The target is a CdiI immunity protein domain-containing protein from Arthrobacter, and the binder is an antibody Fv. The site poses a mixed problem: greasy aromatic surface lies among many acidic side chains, with a few basic ones scattered between. A binder must cover the aromatics without burying unmatched charge, and must place its own charges opposite the right partners. All structures and outcomes here are computed estimates, and only experiments could confirm them.

Target sequence: MSVEWDAQQRDVVELVHSDGFQPWEVWVEYIAVAGNASEKAVADYIFGRGDLPQLERDLLDEGLKSLVEKEWDDQLPRFFQHVTRTNTGLEDR

Starting design: VH: QVQLVQSGAELKKPGSSVKVSCKASGYTSIYDIINWVKQAPGQGLEWIGRINLEGTYIHYNQDFKDKATLTVDKSTNTAYMELSSLRSEDTAVYYCARIQRRVLYDWGQGTLVTVSS VL: DIQMTQSPSTLSASVGDRVTITCKASENINKWLSWYQQKPGKAPKLLIYGASNLQTGVPSRFSGSGSGTDFTLTISSLQPDDFATYYCGQGYSSDSTFGQGTKVEVK

Folding the sequences together gives this model.
């Protein structure tokens, strides 16, 4: 992937840094939804240093949503309201 | 249990620069995220930006992107904020704080920067 | 940016009083609201996160409520240690913003 972050990765990087999540916390929830990437690969992705295949990115999003919902009683921050996977699919122009 | 210890007070002339340090100790990680906050005399709190202790992520309040520069020395777990082209309105106490659950949990003691001609 | 407006700016109260401070957000921030206490010469201290969750070590006389745009901090029976300035802060957006503060002072 490019050095620049796409919208999906940018949202994840911003969430992790504005919330203060540690990589191990994110990875545990990602594994719980059948993620296959290593903790290092996930850490590299969420800190903006690396890439993940689209399936793994989508599973990570599910893990992150679960992590946020467990901490904040299902109150999601603005990031998830600005970007949706459905809208990205509809933009197949 | 994270402790944030900041450098001491600074008295500066207009046009100069200052670099404030924030050393993290205790149960720290290179993935910890340090935020910087300004409090002008008798005023409220204004967020400047954040940086991780790895030095790979920085996010600025747009109002401060031309004033503040955030850096880290990960070998010493120390975050830095440099303020450039100092003016009298930069006189303030500057805090570093660690973010968790989108709130600022652990705060440094503050660094008074006074800009006086 | 999300503007946070506190009221009142200053509040005079006596020990034993019930104190209520309000914070209004310029847009819906769900429950992503925190309250901080600051005494002169000291750093702010977190009191409440997620609108209503009391931080460890904070006395039970402090409570928070609200969701959306309107939030309150309540001190059920003011103690001498509670004379301070209180700030709300939002964590809904990537850029943190704070209310202008409410000073609680001796009547």
């Amino acid at each position: 992937m490019s050095v620049e972050w796409d919208a999906q990765q940018r949202d994840v990087v911003e969430l992790v840094h504005s919330d203060g999540f540690q990589p191990w916390e994110v990875w545990v929830e990602y594994i719980a939804v059948a993620g296959n990437a290593s903790e290092k690969a996930v850490a590299d992705y969420i800190f903006g240093r690396g890439d993940l295949p689209q399936l793994e990115r989508d599973l990570l999003d599910e893990g992150l949503k679960s992590l946020v919902e467990k901490e904040w009683d299902d109150q999601l921050p603005r990031f998830f309201q600005h970007v949706t996977r459905t809208n990205t699919g509809l933009e197949d122009r | 249990q994270v402790q944030l210890v900041q450098s001491g007070a600074e008295l500066k002339k207009p046009g100069s620069s200052v670099k404030v340090s924030c050393k993290a100790s205790g149960y720290t990680s290179i993935y910890d995220i340090i935020n910087w906050v300004k409090q002008a005399p008798g005023q409220g709190l204004e967020w400047i930006g954040r940086i991780n202790l790895e030095g790979t992520y920085i996010h600025y309040n747009q109002d401060f992107k031309d004033k503040a520069t955030l850096t880290v020395d990960k070998s010493t777990n120390t975050a830095y904020m440099e303020l450039s082209s100092l003016r009298s309105e930069d006189t303030a106490v500057y805090y570093c704080a660690r973010i968790q659950r989108r709130v600022l949990y652990d705060w440094g003691q503050g660094t008074l920067v006074t800009v006086s001609s | 940016d999300i503007q946070m407006t506190q009221s009142p700016s200053t509040l005079s109260a006596s020990v034993g009083d019930r104190v209520t401070i309000t914070c209004k957000a310029s847009e819906n921030i769900n429950k992503w609201l925190s309250w901080y206490q600051q005494k002169p010469g000291k750093a702010p201290k977190l009191l409440i996160y997620g609108a209503s969750n009391l931080q460890t070590g904070v006395p039970s006389r402090f409570s928070g409520s609200g969701s959306g745009t309107d939030f309150t901090l309540t001190i059920s029976s003011l103690q001498p240690d509670d004379f301070a300035t209180y700030y709300c802060g939002q964590g809904y957006s990537s850029d943190s913003t704070f209310g202008q503060g409410t000073k609680v002072e001796v009547k």

Numbering runs sequentially along each chain. H: and L: mark the binder's heavy and light chains; residues without a prefix belong to the target.

The aromatic surface includes F47, W72, F79 and F80. Acids E14, D19, E25, D44, E71 and D74 surround it, and R49 and R78 supply positive charge. In the starting design, the heavy chain covers H17, F47 and D19, while the light chain sits over W72, R78 and F79. This design is the first running best.

## Trial 1: H:E54, H:I99, H:Q100, H:R102

The trial combines H:E54->I/H:I99->K/H:Q100->S/H:R102->I. H:E54, in CDR-H2, forms a salt bridge with R49. The other three sit in CDR-H3: H:I99 packs against S18, H:Q100 grazes D19, and H:R102 lies on D19 and P77, with a backbone-to-backbone hydrogen bond to D19.

Put simply, the four mutations together are predicted to make this binder stick to the target less tightly. The starting design stays the running best. The model offers no reliable pose for the variant, so its new contacts are unknown. One plausible cost is losing the positive charge of H:R102 beside acidic D19.

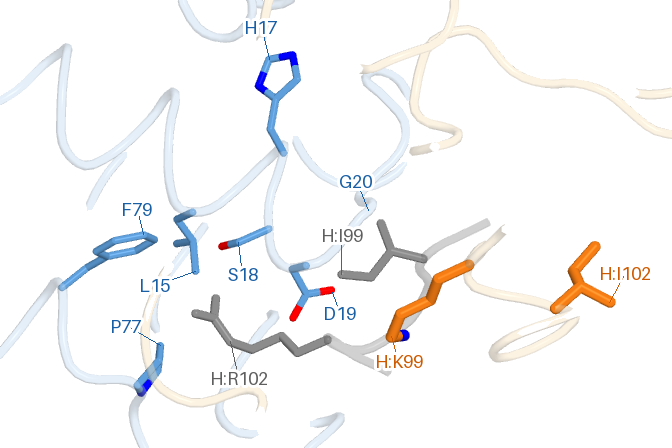
H:R102->I and H:I99->K laid onto the earlier design's pose, with the old side chains gray, the new ones orange and target residues including S18, D19 and P77 blue. Only one of the repeated predictions is pictured each time, with dashes for its possible hydrogen bonds; some don't hold up in repeat predictions, and the text doesn't count them.

## Trial 2: H:D32, H:R50, L:K31

The mutations are H:D32->G/H:R50->F/L:K31->E. H:D32, in CDR-H1, hydrogen-bonds to Q22. H:R50, in CDR-H2, packs on H17 and S18. L:K31, in CDR-L1, has no lasting contact.

H:D32->G/H:R50->F/L:K31->E: a worse binder, by prediction. The starting design remains the running best. No dependable pose emerges. Phenylalanine keeps bulk at H:50 but gives up arginine's positive charge, which may matter on such an acidic surface.

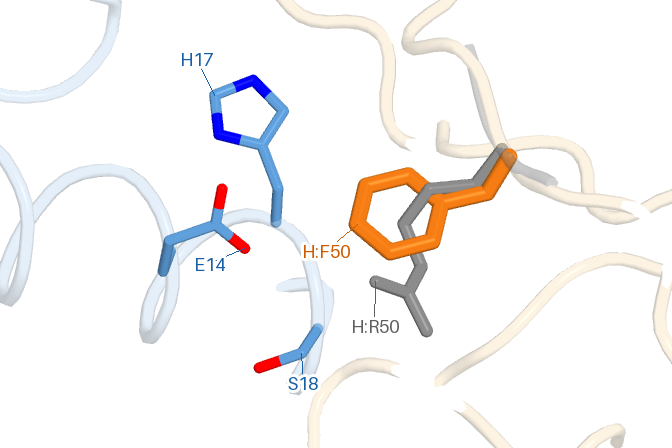
H:R50->F laid onto the earlier design's pose, near E14, H17 and S18.

## Trial 3: H:Y31, H:E54, L:E27, L:S93

Here the set is H:Y31->L/H:E54->F/L:E27->Q/L:S93->M. H:Y31, in CDR-H1, packs on P23 and F47. H:E54 pairs with R49, and L:E27, in CDR-L1, pairs with R78; both are salt bridges. L:S93, in CDR-L3, lightly touches R78.

These four, when placed in the running best, are predicted to shift binding to the target unfavorably, so the starting design is kept. The variant's pose is too uncertain to read. Leucine lacks the aromatic ring that H:Y31 lays on P23 and F47, a likely contributor, though the trial cannot separate it from the rest.

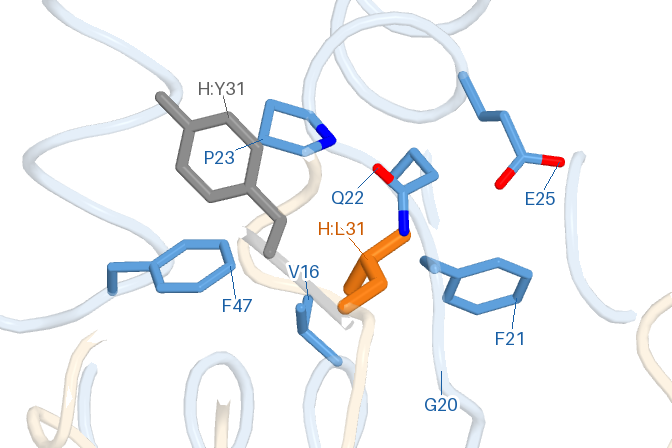
H:Y31->L laid onto the earlier design's pose, with P23 and F47 among the target residues drawn.

## Trial 4: H:S29, H:Y31, H:Y57, L:N30

H:S29->L/H:Y31->L/H:Y57->K/L:N30->D changes two CDR-H1 residues, one in CDR-H2 and one in CDR-L1. H:S29 hydrogen-bonds to Q22, and H:Y31 covers P23 and F47. H:Y57 packs on V13, E14 and H17 and also hydrogen-bonds to E14. L:N30 only brushes Q75, L76 and Q81.

Variant H:S29->L/H:Y31->L/H:Y57->K/L:N30->D -> predicted affinity loss. The running best does not change. Again the contacts cannot be modelled with confidence. Lysine at H:57 could still attract E14, but it has no ring to cover V13 and H17, which may be part of the cost.

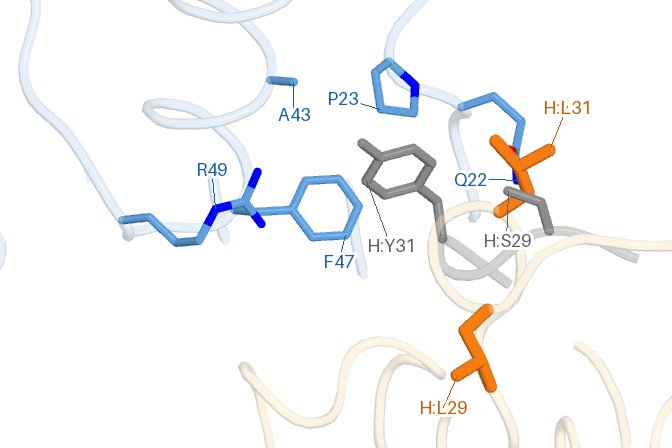
H:Y31->L and H:S29->L laid onto the earlier design's pose, near Q22, P23 and F47.

## Trial 5: H:Y31, H:Y57, H:I99

The combination is H:Y31->L/H:Y57->L/H:I99->N. It alters the tyrosine over P23 and F47, the tyrosine that packs on V13, E14 and H17 while hydrogen-bonding to E14, and the isoleucine against S18.

Here's what H:Y31->L/H:Y57->L/H:I99->N does to this binder: it lowers predicted affinity. The starting design carries on as the running best. The new arrangement is unresolved. Leucine at H:57 has no polar group to hydrogen-bond with E14, so that lost interaction probably hurts.

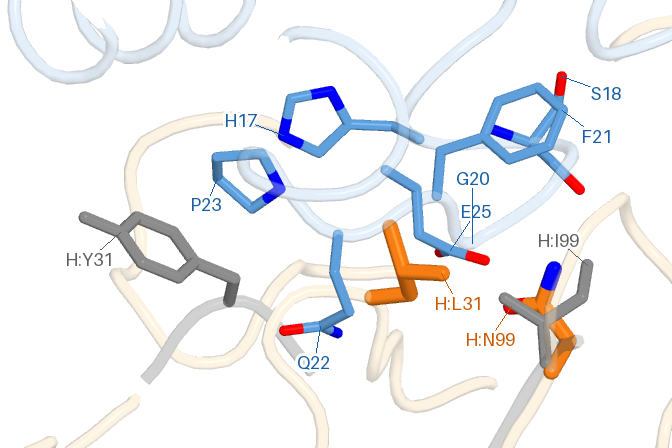
H:Y31->L and H:I99->N laid onto the earlier design's pose, with S18, Q22 and P23 among the target residues drawn.

## Trial 6: H:Y31, H:N52, L:N30

This trial makes H:Y31->F/H:N52->L/L:N30->T. H:Y31 rests on P23 and F47. H:N52, in CDR-H2, hydrogen-bonds to H17 and packs on H17 and F47. L:N30 has only marginal contact with Q75, L76 and Q81.

Should these three mutations be adopted, the target is expected to be held more weakly. The running best is unchanged. The model cannot settle on a pose. Phenylalanine preserves the ring at H:31, whereas leucine at H:52 cannot make the polar contact with H17; that loss is a reasonable suspect.

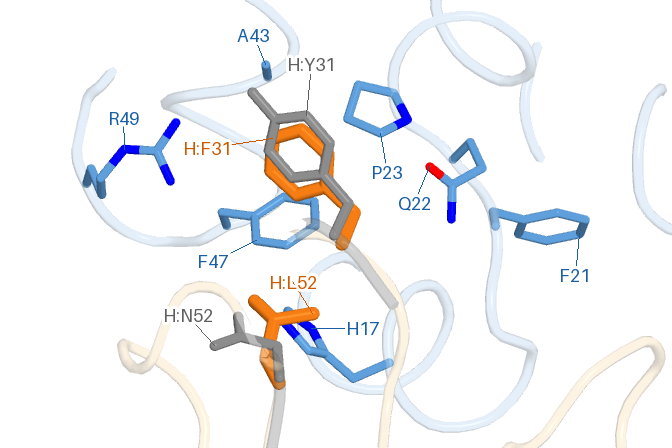
H:Y31->F and H:N52->L laid onto the earlier design's pose, near H17, P23 and F47.

## Trial 7: H:N52, H:E54, H:Y57

All three changes, H:N52->T/H:E54->I/H:Y57->G, fall in CDR-H2. H:N52 contacts H17 and F47, with a hydrogen bond to H17. H:E54 holds R49 through a salt bridge. H:Y57 covers V13, E14 and H17 and hydrogen-bonds to E14.

Put simply, the trio is predicted to make this binder stick to the target less tightly, and the starting design stays in place. No trustworthy contacts can be listed for the variant. Glycine removes the whole H:57 side chain, which likely exposes surface that tyrosine had covered.

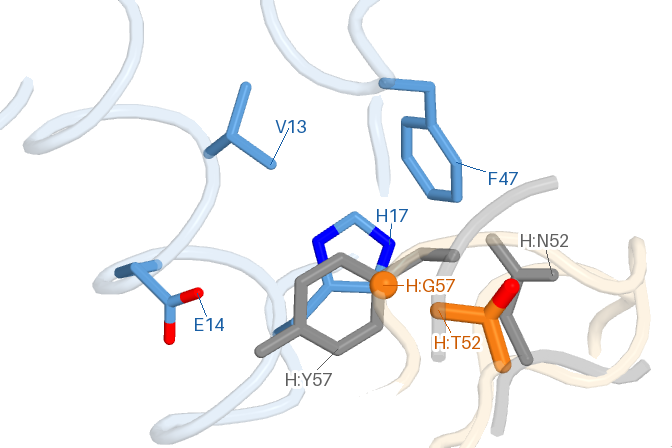
H:Y57->G and H:N52->T laid onto the earlier design's pose, near V13, E14, H17 and F47.

## Trial 8: H:T56, L:Y92, L:S93

The mutations are H:T56->V/L:Y92->K/L:S93->N. H:T56, in CDR-H2, just reaches F47. L:Y92, in CDR-L3, packs on P77 and R78, hydrogen-bonds to Q81, and makes a backbone-to-backbone hydrogen bond with R78. L:S93 touches R78 lightly.

H:T56->V/L:Y92->K/L:S93->N: no real change in predicted binding. The starting design is retained. The modelled pose shifts, and none of the three new residues keeps a steady contact. Elsewhere, H:Y31 reaches A43, while H:R101 packs on F21 and forms a salt bridge with E25. These gains may offset the light-chain losses.

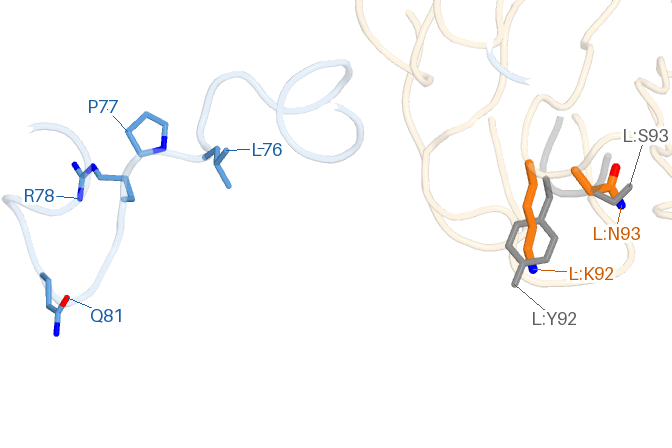
L:Y92->K and L:S93->N, with L76, P77, R78 and Q81 drawn.

## Trial 9: H:R101, L:W32, L:Y92

H:R101->V/L:W32->F/L:Y92->E touches both chains. H:R101, in CDR-H3, packs on E71 and has a backbone-to-backbone hydrogen bond with D19. L:W32, in CDR-L1, packs on V68 and W72 and hydrogen-bonds to the backbone of Q75. L:Y92 contacts P77, R78 and Q81.

This set, when placed in the running best, is predicted to shift binding to the target unfavorably. The starting design still leads. The variant has no well-defined pose. Valine cannot supply arginine's positive charge near E71, one likely source of the loss.

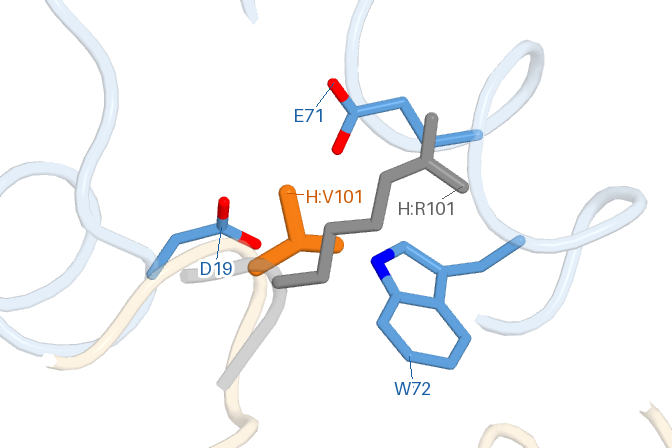
H:R101->V laid onto the earlier design's pose, near D19, E71 and W72.

## Trial 10: H:Y31, H:E54, H:R101, L:G50

The set is H:Y31->R/H:E54->R/H:R101->S/L:G50->E. H:Y31 sits on P23 and F47, H:E54 pairs with R49, and H:R101 packs on E71 besides its backbone bond to D19. L:G50, in CDR-L2, comes close to W72 without substantial contact.

Variant H:Y31->R/H:E54->R/H:R101->S/L:G50->E -> predicted affinity loss. The running best stays as it is. The model does not define the replacement contacts. Arginine at H:54 would set positive charge against R49, so repulsion is a fair inference.

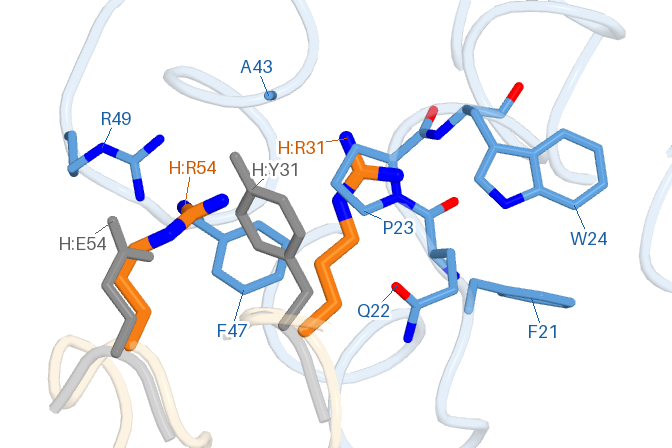
H:Y31->R and H:E54->R laid onto the earlier design's pose, with P23, F47 and R49 among the target residues drawn.

## Trial 11: H:R50, H:Y57, L:W32

This combination is H:R50->N/H:Y57->L/L:W32->Y. H:R50 packs on H17 and S18; H:Y57 covers V13, E14 and H17 and hydrogen-bonds to E14. L:W32 packs on V68 and W72 and bonds to the backbone of Q75.

Here's what H:R50->N/H:Y57->L/L:W32->Y does to this binder: it lowers predicted affinity. The starting design remains the reference. Its contacts cannot be assigned reliably. Tyrosine is aromatic but smaller than tryptophan, so it may cover less of V68 and W72.

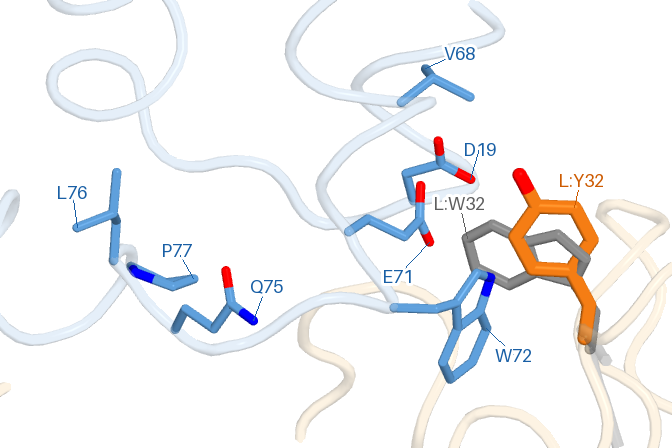
L:W32->Y, with V68, W72 and Q75 among the target residues drawn.

## Trial 12: H:Y31, L:G50, L:Y92, L:S93

H:Y31->L/L:G50->Y/L:Y92->W/L:S93->A pairs one CDR-H1 change with three in the light chain. H:Y31 covers P23 and F47, and L:G50 lies near W72. L:Y92 engages P77, R78 and Q81, while L:S93 barely meets R78.

Should the four be adopted, the target is expected to be held more weakly. The starting design is kept. With no confident structure and four simultaneous changes, the contacts do not show which one matters most.

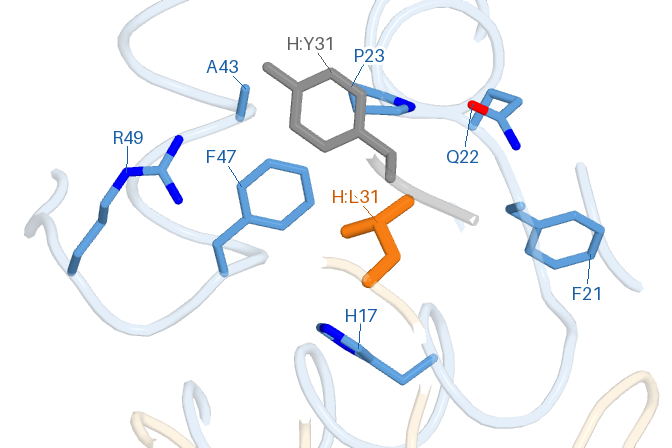
H:Y31->L, with P23, A43 and F47 among the target residues drawn.

## Trial 13: H:I99, L:N30, L:W32

The mutations are H:I99->Q/L:N30->L/L:W32->D. H:I99 packs on S18, L:N30 skims Q75, L76 and Q81, and L:W32 covers V68 and W72 while bonding to the backbone of Q75.

Put simply, these changes are predicted to make this binder stick to the target less tightly. The running best is still the starting design. The variant's pose remains unclear. Aspartate replaces a large aromatic surface with a small negative charge, a poor match for V68 and W72.

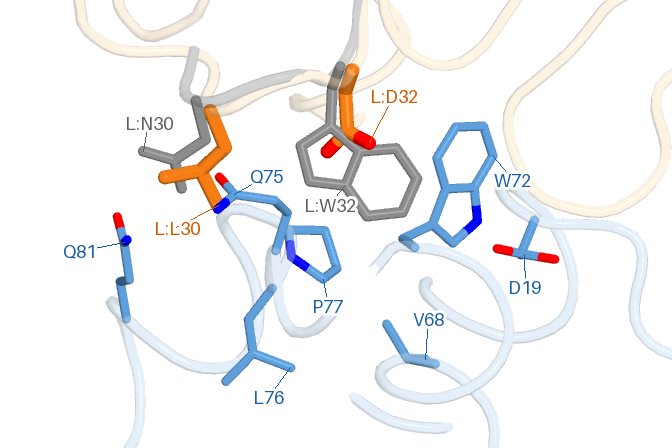
L:W32->D and L:N30->L laid onto the earlier design's pose, near V68, W72 and Q75.

## Trial 14: H:E54, H:Q100, L:S94

This trial makes H:E54->F/H:Q100->V/L:S94->K. H:E54 forms the salt bridge with R49, H:Q100 grazes D19, and L:S94, in CDR-L3, packs on F79.

H:E54->F/H:Q100->V/L:S94->K: a far better binder, by prediction. This variant becomes the running best. H:F54 packs on F47 and R49, H:V100 lightly touches D19 and G20, and L:K94 packs on E14. The pose shifts: H:Y31 gains A43 and L90, and H:I33 gains F47, while H:D32 loses its hydrogen bond to Q22 and L:W32 loses V68. An aromatic ring on F47 and a positive charge near E14 both make chemical sense, but the trial does not divide the credit.

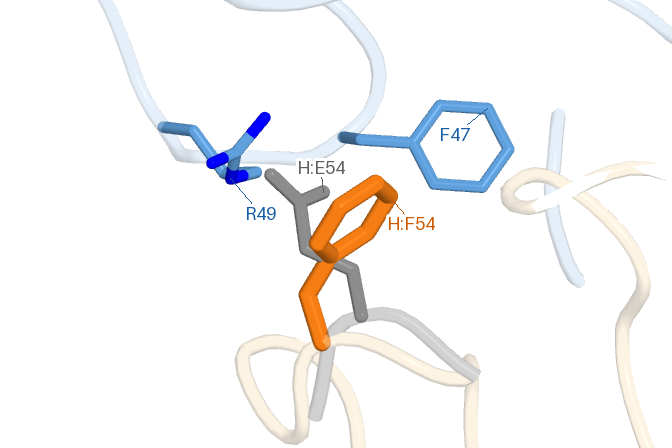
H:E54->F near F47 and R49, with the old binder laid onto the new pose.

## Trial 15: H:I30, H:F54, H:R101

From the new running best, the mutations are H:I30->T/H:F54->E/H:R101->Y. H:I30, in CDR-H1, has no steady contact. H:F54 packs on F47 and R49. H:R101 now packs on F21, E71 and F80, forms salt bridges with E25 and E71, and keeps its backbone bond to D19.

This trio, when placed in the running best, is predicted to shift binding to the target very unfavorably. The trial 14 design stays in front. The model gives no clear pose. Tyrosine cannot replace the positive charge of H:R101 near E25 and E71, and H:F54->E removes the ring over F47; either or both may contribute.

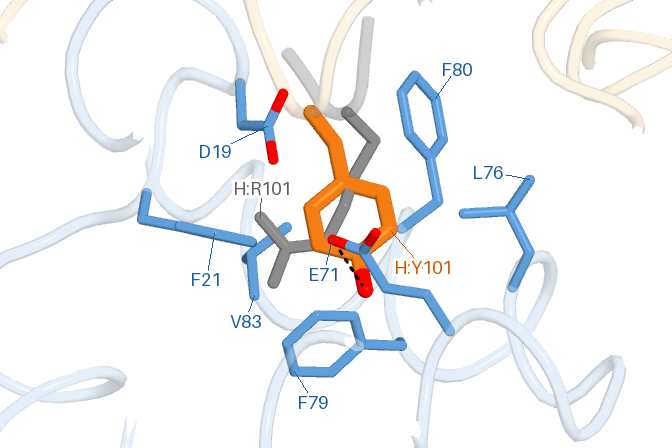
H:R101->Y, with D19, E71 and F80 among the target residues drawn.

## Trial 16: H:T28, H:F54, H:I99, L:K94

The set is H:T28->S/H:F54->W/H:I99->V/L:K94->R. H:T28, in CDR-H1, slightly touches T88. H:F54 packs on F47 and R49, H:I99 has light contact with H17, S18, D19 and G20, and L:K94 packs on E14.

Variant H:T28->S/H:F54->W/H:I99->V/L:K94->R -> predicted affinity loss. The trial 14 design is still the running best. H:W54 keeps F47 and R49, H:V99 keeps its light contacts, and L:R94 adds F79 to E14, but H:S28 loses T88. The pose also moves: H:Y31 loses L90, H:I33 loses F47, and H:R101 loses F80. Those lost hydrophobic contacts may outweigh the local gain.

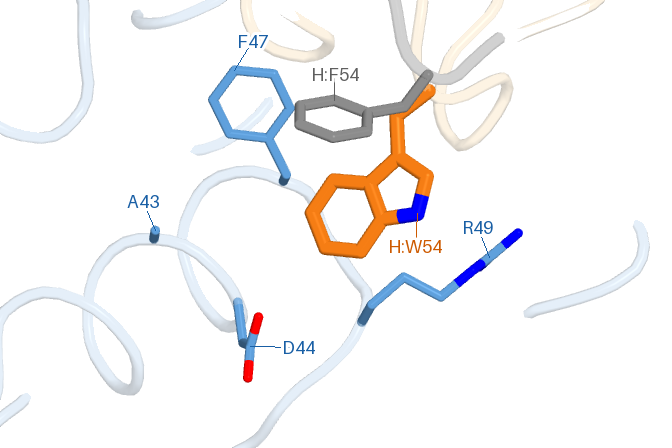
H:F54->W, near A43, D44, F47 and R49.

## Trial 17: H:S29, H:I30, H:D32, L:N53

H:S29->G/H:I30->L/H:D32->N/L:N53->D changes three CDR-H1 residues and one in CDR-L2. H:S29 hydrogen-bonds to Q22, H:I30 has no steady contact, H:D32 marginally touches Q22, and L:N53 comes near D74 and R78.

Here's what the four mutations do to this binder: together they raise predicted affinity. This variant becomes the running best. H:G29 loses steady contact, H:L30 just reaches D92, and H:N32 lightly meets F47. L:D53 forms a salt bridge with R78 but also sits near like-charged D74. Elsewhere, H:V100 packs on Q22, H:Y105 packs on F79, and H:R101 bonds to the backbone of P77 while losing F21, F80 and its E71 salt bridge. The new charge pair with R78 may help, but its share is not isolated.

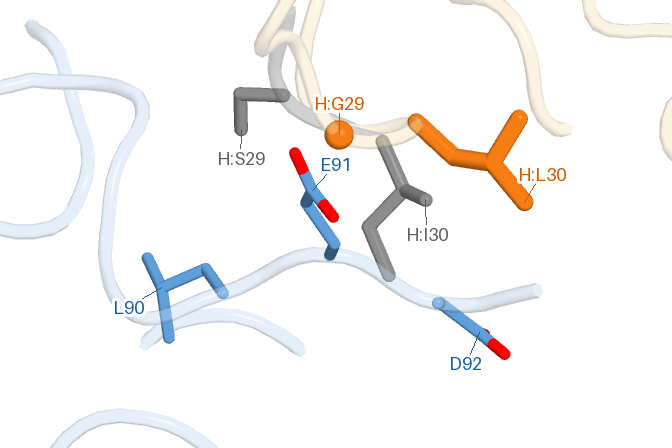
H:S29->G and H:I30->L near L90, E91 and D92, with the old binder laid onto the new pose.

## The best design and what this target wants

The trial 17 design is the overall best, predicted to bind far better than the start. It carries H:S29->G/H:I30->L/H:D32->N/H:E54->F/H:Q100->V and L:N53->D/L:S94->K.

Final design: VH: QVQLVQSGAELKKPGSSVKVSCKASGYTGLYNIINWVKQAPGQGLEWIGRINLFGTYIHYNQDFKDKATLTVDKSTNTAYMELSSLRSEDTAVYYCARIVRRVLYDWGQGTLVTVSS VL: DIQMTQSPSTLSASVGDRVTITCKASENINKWLSWYQQKPGKAPKLLIYGASDLQTGVPSRFSGSGSGTDFTLTISSLQPDDFATYYCGQGYSKDSTFGQGTKVEVK

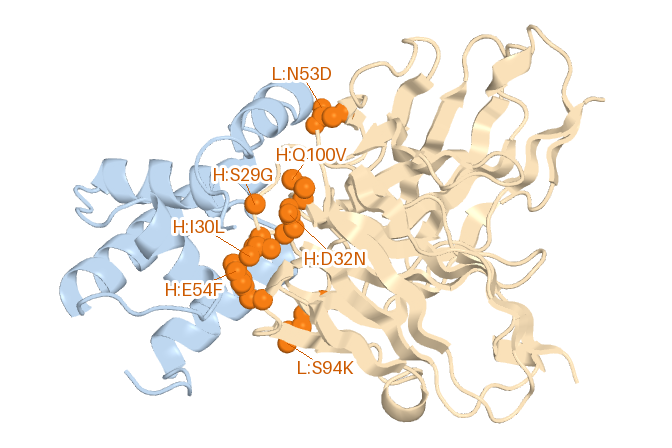
The whole final complex, with the target pale blue, the binder pale orange and the side chains that differ from the start shown as orange spheres.

The predictions favor an aromatic patch over F47 and its neighbors. H:Y31 is best left as tyrosine: leucine, phenylalanine and arginine all appear only in weaker variants. At H:54, phenylalanine features in the large gain, but also in one losing combination, so its benefit depends on context or on its companions. H:N52 and H:Y57 look worth keeping for their polar and packing contacts with H17 and E14.

The acidic surface favors well-placed positive charge. H:R101 reaches E25, and H:R102 reaches D19 and E71; every neutral replacement tried at either position falls in a losing set. L:K94 pairs with E14, and L:K31 with D74. On the light chain, L:W32 suits W72, and smaller or charged substitutes accompany losses. L:D53 offers R78 a negative partner, despite nearby D74.

What to avoid is stripping the rings from H:31 or H:57, placing positive charge at H:54 against R49, or neutralizing the CDR-H3 arginines. Nearly all these lessons come from combined mutations, so single changes to the best design would be the clearest next test.